# Side-chain substitutions in a minibinder against phosphoglycerate mutase

This site on phosphoglycerate mutase from Actinomycetes posed a problem of mixed chemistry. Hydrophobic side chains on its helices lay among charged ones, with a largely polar loop alongside, so a binder had to cover the greasy surface without burying unpaired charges. All structures and binding effects described here were computed, and none was measured.

Target sequence: MAEKFPTSTHEPGVRTVYLARHGETGLNAEGRIRGLADPPLDDVGVAEAGRLAEVLAEVAPSVVVTGPLERAVATGRAIADAARAPLLTDERLNDRDYGEWTGAVRAEVIERFGSVDAAPGVEPRGDLDRRVLAAFLDLVDEFDTEPVVFVSHDAFNTTLIGMIDPSLGDVRQRTACWNLLRYRDGHWIVELYDQKP

Starting binder: SYTPRELRRGMAEIRFYLSFSAGMEKLILKNRGNYSPAEVREKLNDVKEQLESVYADFEAEYGEQLKGTPDYEAIKASYEEIVAKL

A model of the two together, with the target as the first chain:
């Protein structure tokens, strides 16, 4: 048995993160891949973002940080307005790049290639994993007042949640859902996931 | 050379991957009844190769500055333990 070493933990700047997915867009309603396309929230998405905003305002977030695409910004604006919190935009919370499959019917891409990961031109799984983790670790060190809200996308959220807790498998991420991530005892945990207001 | 903040950030990343790899090993073995032995070995090899790559990057970037510190020795020991299980 290896001799026990003193444990040293890096404490992030914040230890409580609410991670949300943007509200519905027309492409979501059609089952189409969004990626870096910039569709707005549809009427369902606006209503969902409003309900999400009411729930997340109650946690008194110190800041709302969104990816740059309109659907994430609109969802984050609803939250920030309801919470009376500042709204920031950060490119590191952006969606996966699906290349030529942007706008394609997701089910047809999966049928053709076995998975979206296998489709040519999609941002490689390894690259996405690395940038999602880097974004998260950088962002939680850039703030010193908690909790923070991050608004991102299905691919970002499922990647991060699956890296924090692989036992959750293929975590569902409904539009306008939220997840609770906490740093405890030297590591991140997923305390709640896929909470639909 | 890296600042103390940059060193801590580098260590946070490798620690995250160590935790992730350990979790994946447990998950794959828990579910091994759903796969052939060859599929299980392939899944474990994928986790191992990723961890080895990330650790090699950690060593290349930070090893010279961190070697001999308690944090470095703990990270190295954890790596060796987890890789041995994969």
């Amino acid at each position: 048995m290896a001799e026990k070493f003193p444990t040293s933990t890096h404490e992030p700047g914040v230890r409580t993160v609410y991670l949300a997915r943007h509200g519905e867009t027309g492409l979501n309603a059609e089952g189409r891949i969004r990626g870096l396309a910039d569709p707005p929230l549809d009427d369902v998405g606006v209503a969902e973002a409003g309900r999400l905003a009411e729930v997340l305002a109650e946690v008194a977030p110190s800041v709302v940080v969104t990816g740059p695409l309109e659907r994430a910004v609109a969802t984050g604006r609803a939250i920030a307005d309801a919470a009376r919190a500042p709204l920031l935009t950060d490119e590191r919370l952006n969606d996966r790049d699906y290349g030529e499959w942007t706008g394609a019917v997701r089910a047809e891409v999966i049928e053709r290639f076995g998975s979206v990961d296998a489709a040519p031109g999609v941002e490689p799984r390894g690259d996405l994993d690395r940038r999602v983790l880097a974004a998260f670790l950088d962002l939680v060190d850039e703030f010193d007042t908690e909790p923070v809200v991050f608004v991102s996308h299905d691919a970002f959220n499922t990647t991060l949640i699956g890296m924090i807790d692989p036992s959750l498998g293929d975590v569902r991420q409904r539009t306008a859902c939220w997840n609770l991530l906490r740093y405890r005892d030297g590591h991140w945990i997923v305390e709640l996931y896929d909470q639909k207001p | 050379s890296y600042t103390p903040r940059e060193l801590r950030r580098g260590m946070a990343e490798i620690r995250f991957y160590l935790s992730f790899s350990a979790g994946m090993e447990k998950l794959i073995l828990k579910n091994r009844g759903n796969y052939s032995p060859a599929e299980v070995r392939e899944k474990l090899n994928d986790v191992k190769e990723q961890l080895e790559s990330v650790y090699a990057d950690f060593e290349a970037e930070y090893g010279e500055q961190l070697k001999g510190t308690p944090d470095y020795e703990a990270i190295k020991a954890s790596y060796e333990e987890i890789v041995a299980k994969l």

The 86-residue binder met the target mainly through helix 1. Its F16, Y17, F20, M24 and L27 covered a strip formed by target L133, M163, I164, P166 and S167. Binder R9 and E13 both lay against target L137, while binder R8 and A74 reached the target loop at H10 and F5, respectively.

## R5→F and E13→L

Predicted binding by this helix 1 mutant fell far behind that of the starting design. Binder R5 had only grazed target D141, and F5 found no lasting partner. Binder L13 lay against target L133 and A134 instead of L137, and the binder shifted, bringing its Y17 onto target R130. The new contacts did not compensate, though the loss could not be assigned to either substitution.

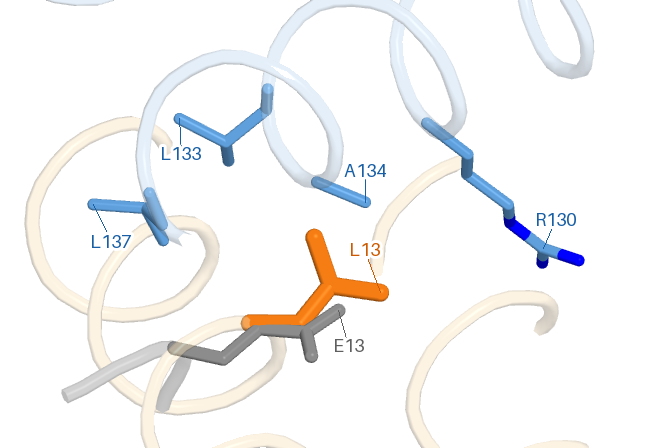
Binder E13→L with target R130, L133, A134 and L137, showing the old side chain in gray, the new one in orange and target residues in blue. Dashes in these pictures mark polar contacts in a single prediction; the text counts only contacts that most of the models share.

## R9→I and E73→F

For this mutant, modelled binding deteriorated sharply. Binder R9 had formed a salt bridge with target D138, hydrogen-bonded to the A134 backbone and leaned on L137. Isoleucine's side chain can make neither polar interaction, and the mutant could not be placed reliably on the target. Binder E73, in helix 3, had lacked a stable contact, making R9 the likelier source of the loss.

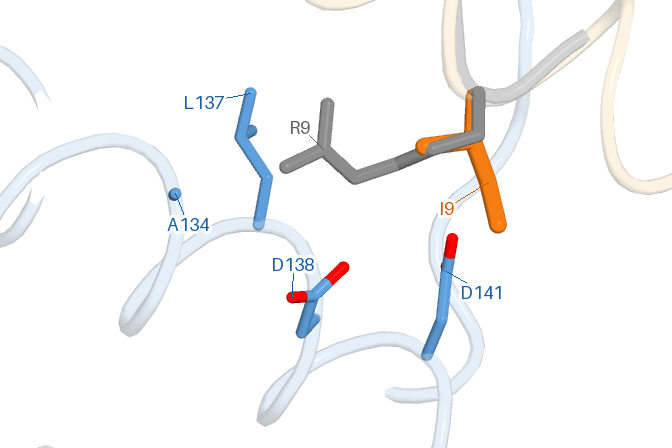
Binder R9→I, laid onto the earlier design's pose, with target A134, L137, D138 and D141.

## E13→N and F20→M

The computed change in binding was a large decrease. Asparagine shortened and neutralized the side chain that had met target L137, while flexible methionine replaced the ring resting on target M163 and P166. No trustworthy complex emerged, and the two effects could not be separated.

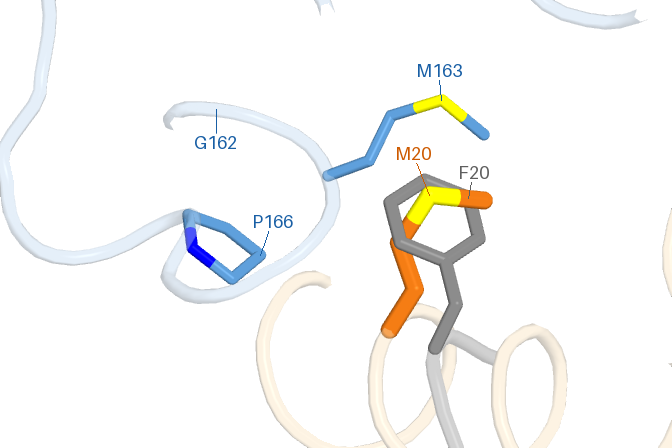
Binder F20→M with target G162, M163 and P166.

## G23→F

This mutant was predicted to be a worse binder. In helix 1, G23 had only brushed target P166, whereas phenylalanine lay against both P166 and S167. The pose moved, and binder V54 and D57 reached target R130. The ring may have displaced the helix from a better fit, but the added contacts did not themselves explain the decline.

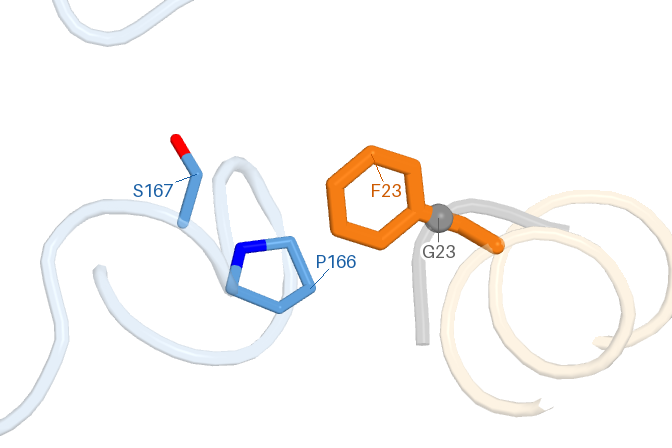
Binder G23→F with target P166 and S167.

## R5→G and Q50→R

Following these substitutions, predicted binding was greatly reduced. Binder Q50, in helix 2, had had no regular partner, while R50 formed a salt bridge with target D129. In the shifted pose, binder D57 also paired with target R130. Glycine gave up R5's faint contact with target D141 and may have loosened helix 1, although neither substitution was tested alone.

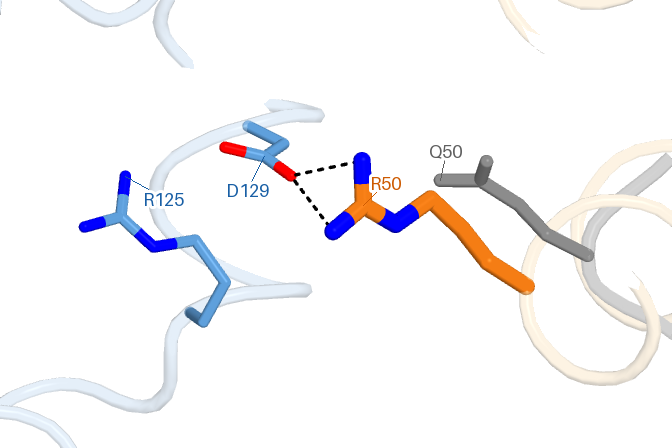
Binder Q50→R with target R125 and D129.

## E13→I and A74→Q

This pair made the design bind far worse in the model. In helix 3, Q74 kept alanine's contact with target F5, but binder I13 moved from target L137 to L133 and A134. As the pose changed, binder R9 also left L137. New contacts from binder R15 to target T7 and binder Q50 to target D129 were not enough to offset the loss.

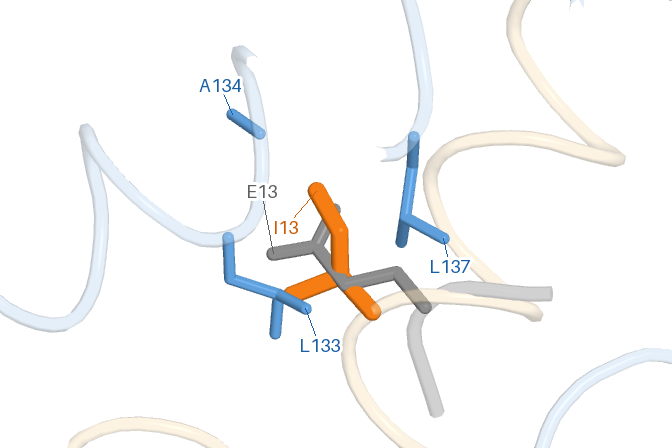
Binder E13→I with target L133, A134 and L137.

## R9→Q and E73→Q

Computed binding trailed far behind the starting design, still the best design so far. No dependable pose was found. Glutamine can donate hydrogen bonds, but it is shorter than arginine and cannot form a salt bridge with target D138. Polarity alone therefore seemed insufficient at binder position 9, though the helix 3 substitution could also have contributed.

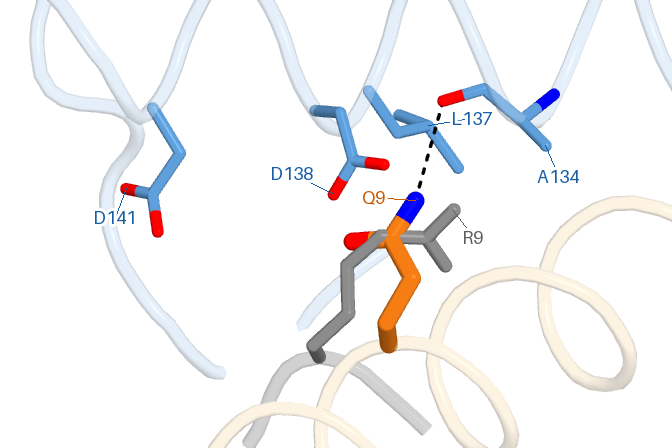
Binder R9→Q with target A134, L137, D138 and D141.

## R9→H

With histidine at binder position 9, predicted binding deteriorated severely. This single substitution was enough to leave the binder without a well-defined placement. Histidine is short and mostly neutral, so it probably could not span target D138 and the A134 backbone as arginine had.

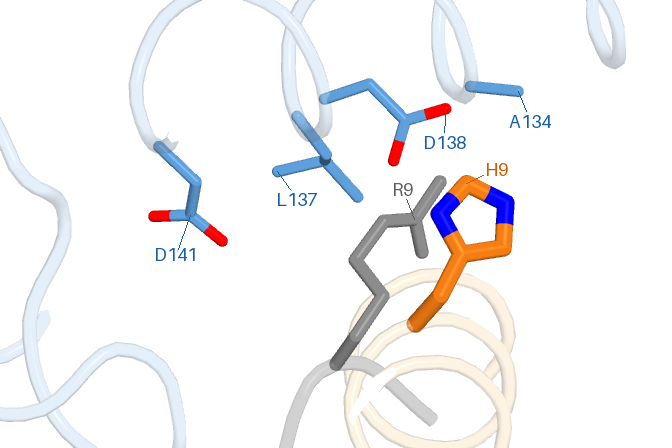
Binder R9→H with target A134, L137, D138 and D141.

## E13→Q

The expected effect on binding was a steep decrease. Binder Q13 left target L137 for L133 and hydrogen-bonded to the R130 backbone. The binder shifted, gaining a salt bridge from D57 to target R130 but lifting R9 off target L137 and L27 off target P166. Because glutamine nearly matches glutamate in shape, the negative charge probably helped to position helix 1, although E13 had shown no salt bridge to the target.

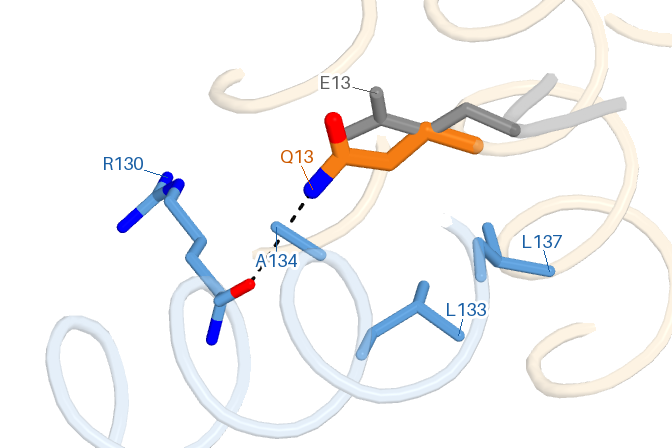
Binder E13→Q with target R130, L133, A134 and L137.

## A74→E

This was predicted to be a roughly neutral change. Binder A74 had rested on target F5, whereas glutamate only skimmed target T7. The contact between helix 3 and the loop apparently contributed little, and the substitution was not kept.

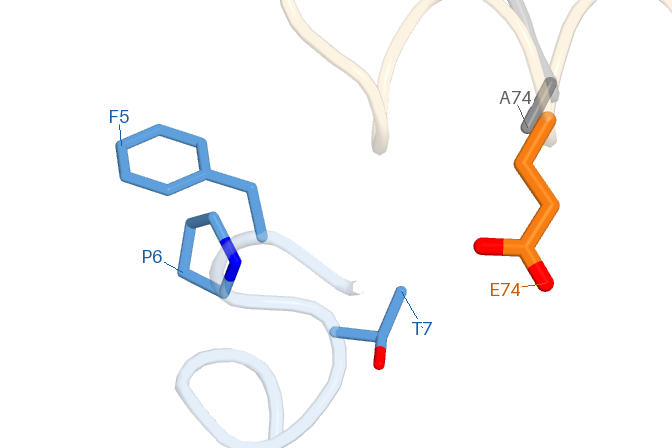
Binder A74→E with target F5, P6 and T7.

## E13→I

Following E13→I alone, modelled binding was much reduced. Isoleucine met target A134 instead of L137, and in the altered pose binder R9 traded its packing on target L137 for packing on D138. This substitution could thus account for the earlier loss alongside A74→Q. A hydrophobic neighbor on the target evidently did not make position 13 suitable for a hydrophobic residue.

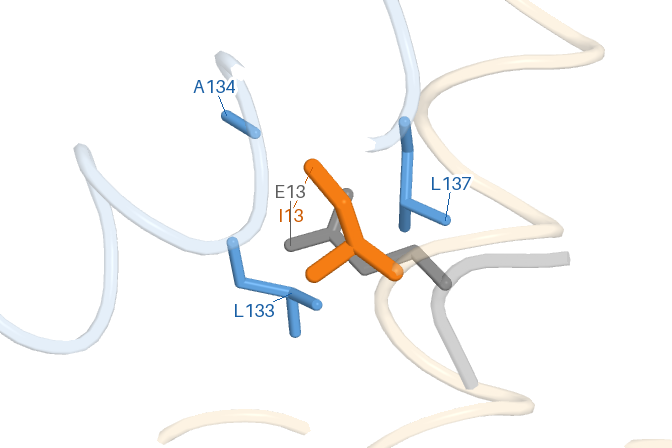
Binder E13→I with target L133, A134 and L137.

## R8→Y and F16→E

Together, these substitutions made predicted binding far weaker. Binder R8 had lain against target H10, and binder F16 had covered target L133, M163 and I164. The mutant had no credible bound pose. Placing a carboxylate on that hydrophobic patch was the most plausible cause, though a cost from Y8 could not be excluded.

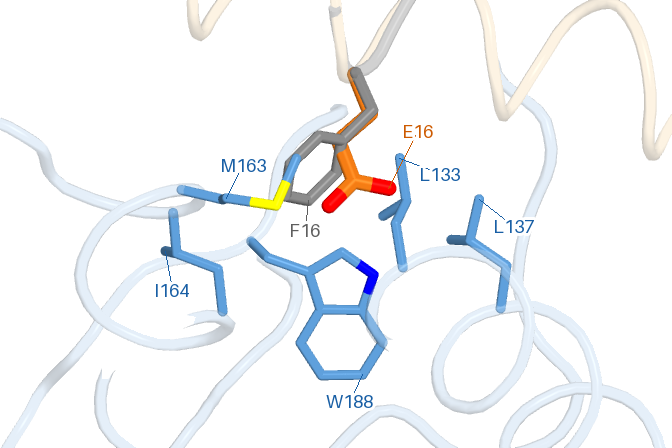
Binder F16→E, laid onto the earlier design's pose, with target L133, L137, M163, I164 and W188.

## R9→Y and A74→M

Predicted binding fell far short of the best design so far. The binder's placement was again uncertain. Like the other replacements for R9, tyrosine lacked a full positive charge to offer target D138. Since binder position 74 had tolerated glutamate, methionine there seemed the less likely cause.

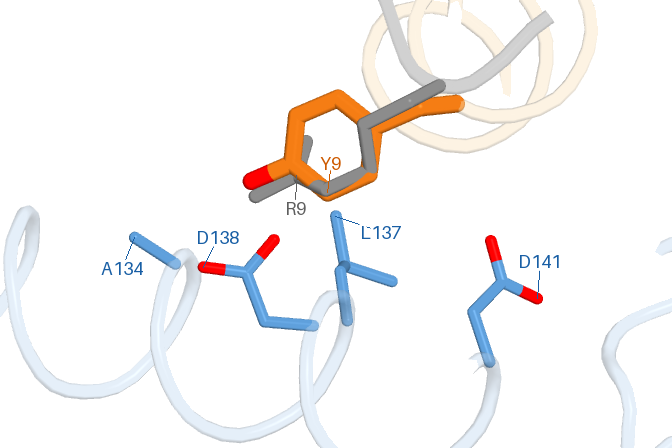
Binder R9→Y with target A134, L137, D138 and D141.

## F20→Y

For this mutant, computed binding improved, and it became the best design so far. Tyrosine preserved the ring's contacts with target M163 and P166, while a shift in pose engaged helix 2. Binder Q50 hydrogen-bonded to target D129, and binder S53 and D57 met target R130 through a hydrogen bond and a salt bridge, respectively.

The new hydroxyl had no evident hydrogen-bond partner on the target, so its benefit may have been indirect. The D57 salt bridge had also appeared in poorer mutants and could not explain the gain alone.

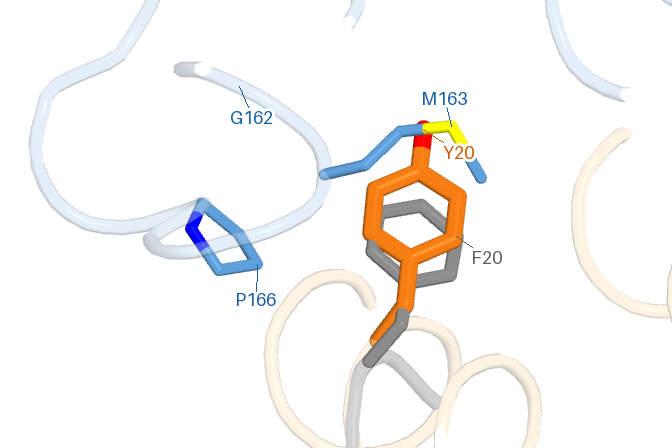
Binder F20→Y with target G162, M163 and P166.

## I82→Y

Added to the F20→Y design, this substitution produced essentially no change in predicted binding. Neither side chain at this helix 3 position made lasting contact with the target. The hydrogen bond from binder S53 to target R130 disappeared, suggesting that it was dispensable. Y82 was not carried forward.

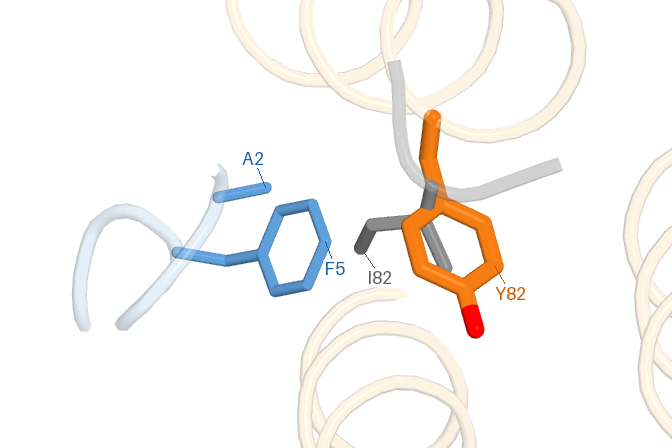
Binder I82→Y with target A2 and F5.

## S19→N and V83→I

This pair was modelled as about neutral against the F20→Y design. In helix 1, N19 reached target H187 where serine had had no steady partner, while position 83 in helix 3 stayed off the interface. The pose shifted, adding contacts from binder R15 to target H10 and binder L27 to target S167. Binder A12 left target H10, however, and the hydrogen bonds from binder Q50 and S53 were lost. Gains and losses may have cancelled, and neither substitution was kept.

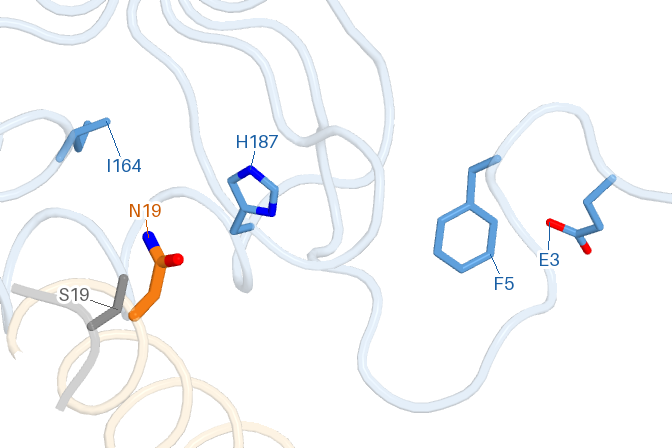
Binder S19→N with target E3, F5, I164 and H187.

## Y17→W and I82→V

Following these substitutions, predicted binding was enhanced over the F20→Y design, and both were kept. Binder W17 retained tyrosine's contacts with target L133 and M163, and its larger ring extended to D129 and R130. Binder V54 settled against target R130, while binder Q50 moved its hydrogen bond from target D129 to the G126 backbone. Position 82 remained off the interface, so tryptophan was the likelier contributor, although it was never tested alone.

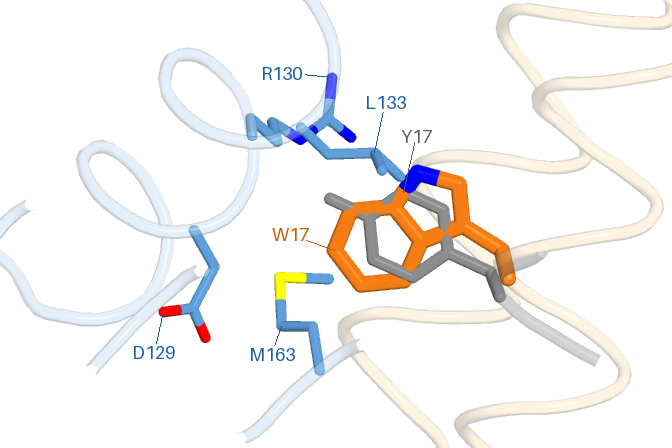
Binder Y17→W with target D129, R130, L133 and M163.

## The design carrying Y17→W, F20→Y and I82→V

This was the best design overall, with a confidently modelled interface and far better predicted binding than the start.

Final sequence: SYTPRELRRGMAEIRFWLSYSAGMEKLILKNRGNYSPAEVREKLNDVKEQLESVYADFEAEYGEQLKGTPDYEAIKASYEEVVAKL

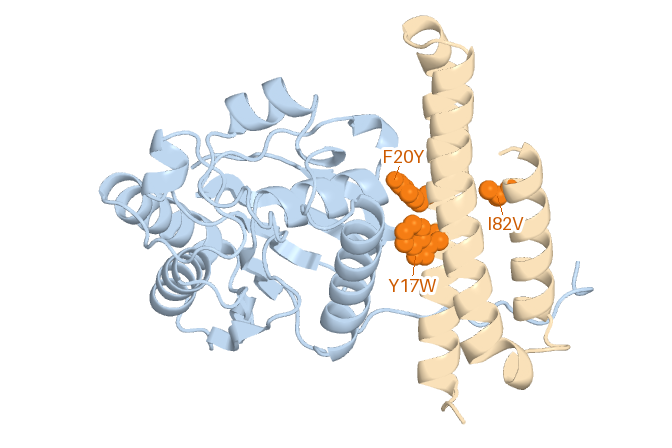
The whole final complex, with the target in pale blue, the binder in pale orange and the side chains from Y17→W, F20→Y and I82→V as orange spheres.

## What this target wanted from a binder

The predictions favored a helix with an aromatic middle: binder F16 on target L133, M163 and I164, binder W17 stretching from that patch to target D129 and R130, and binder Y20 on target M163 and P166. Binder M24 and L27 continued the hydrophobic cover over P166, though neither was varied. Earlier in the helix, the predictions favored arginine at position 9, facing target D138 and the A134 backbone, and glutamate at position 13, beside target L137.

On helix 2, binder Q50, S53, V54 and D57 added contacts around target G126 and R130, which accompanied gains only when helix 1 kept these side-chain types. Binder positions 19, 74, 82 and 83 appeared more tolerant. The predictions argued against replacing R9 or E13, even conservatively, against a bulky ring at position 23 and, less directly, against a charge at position 16.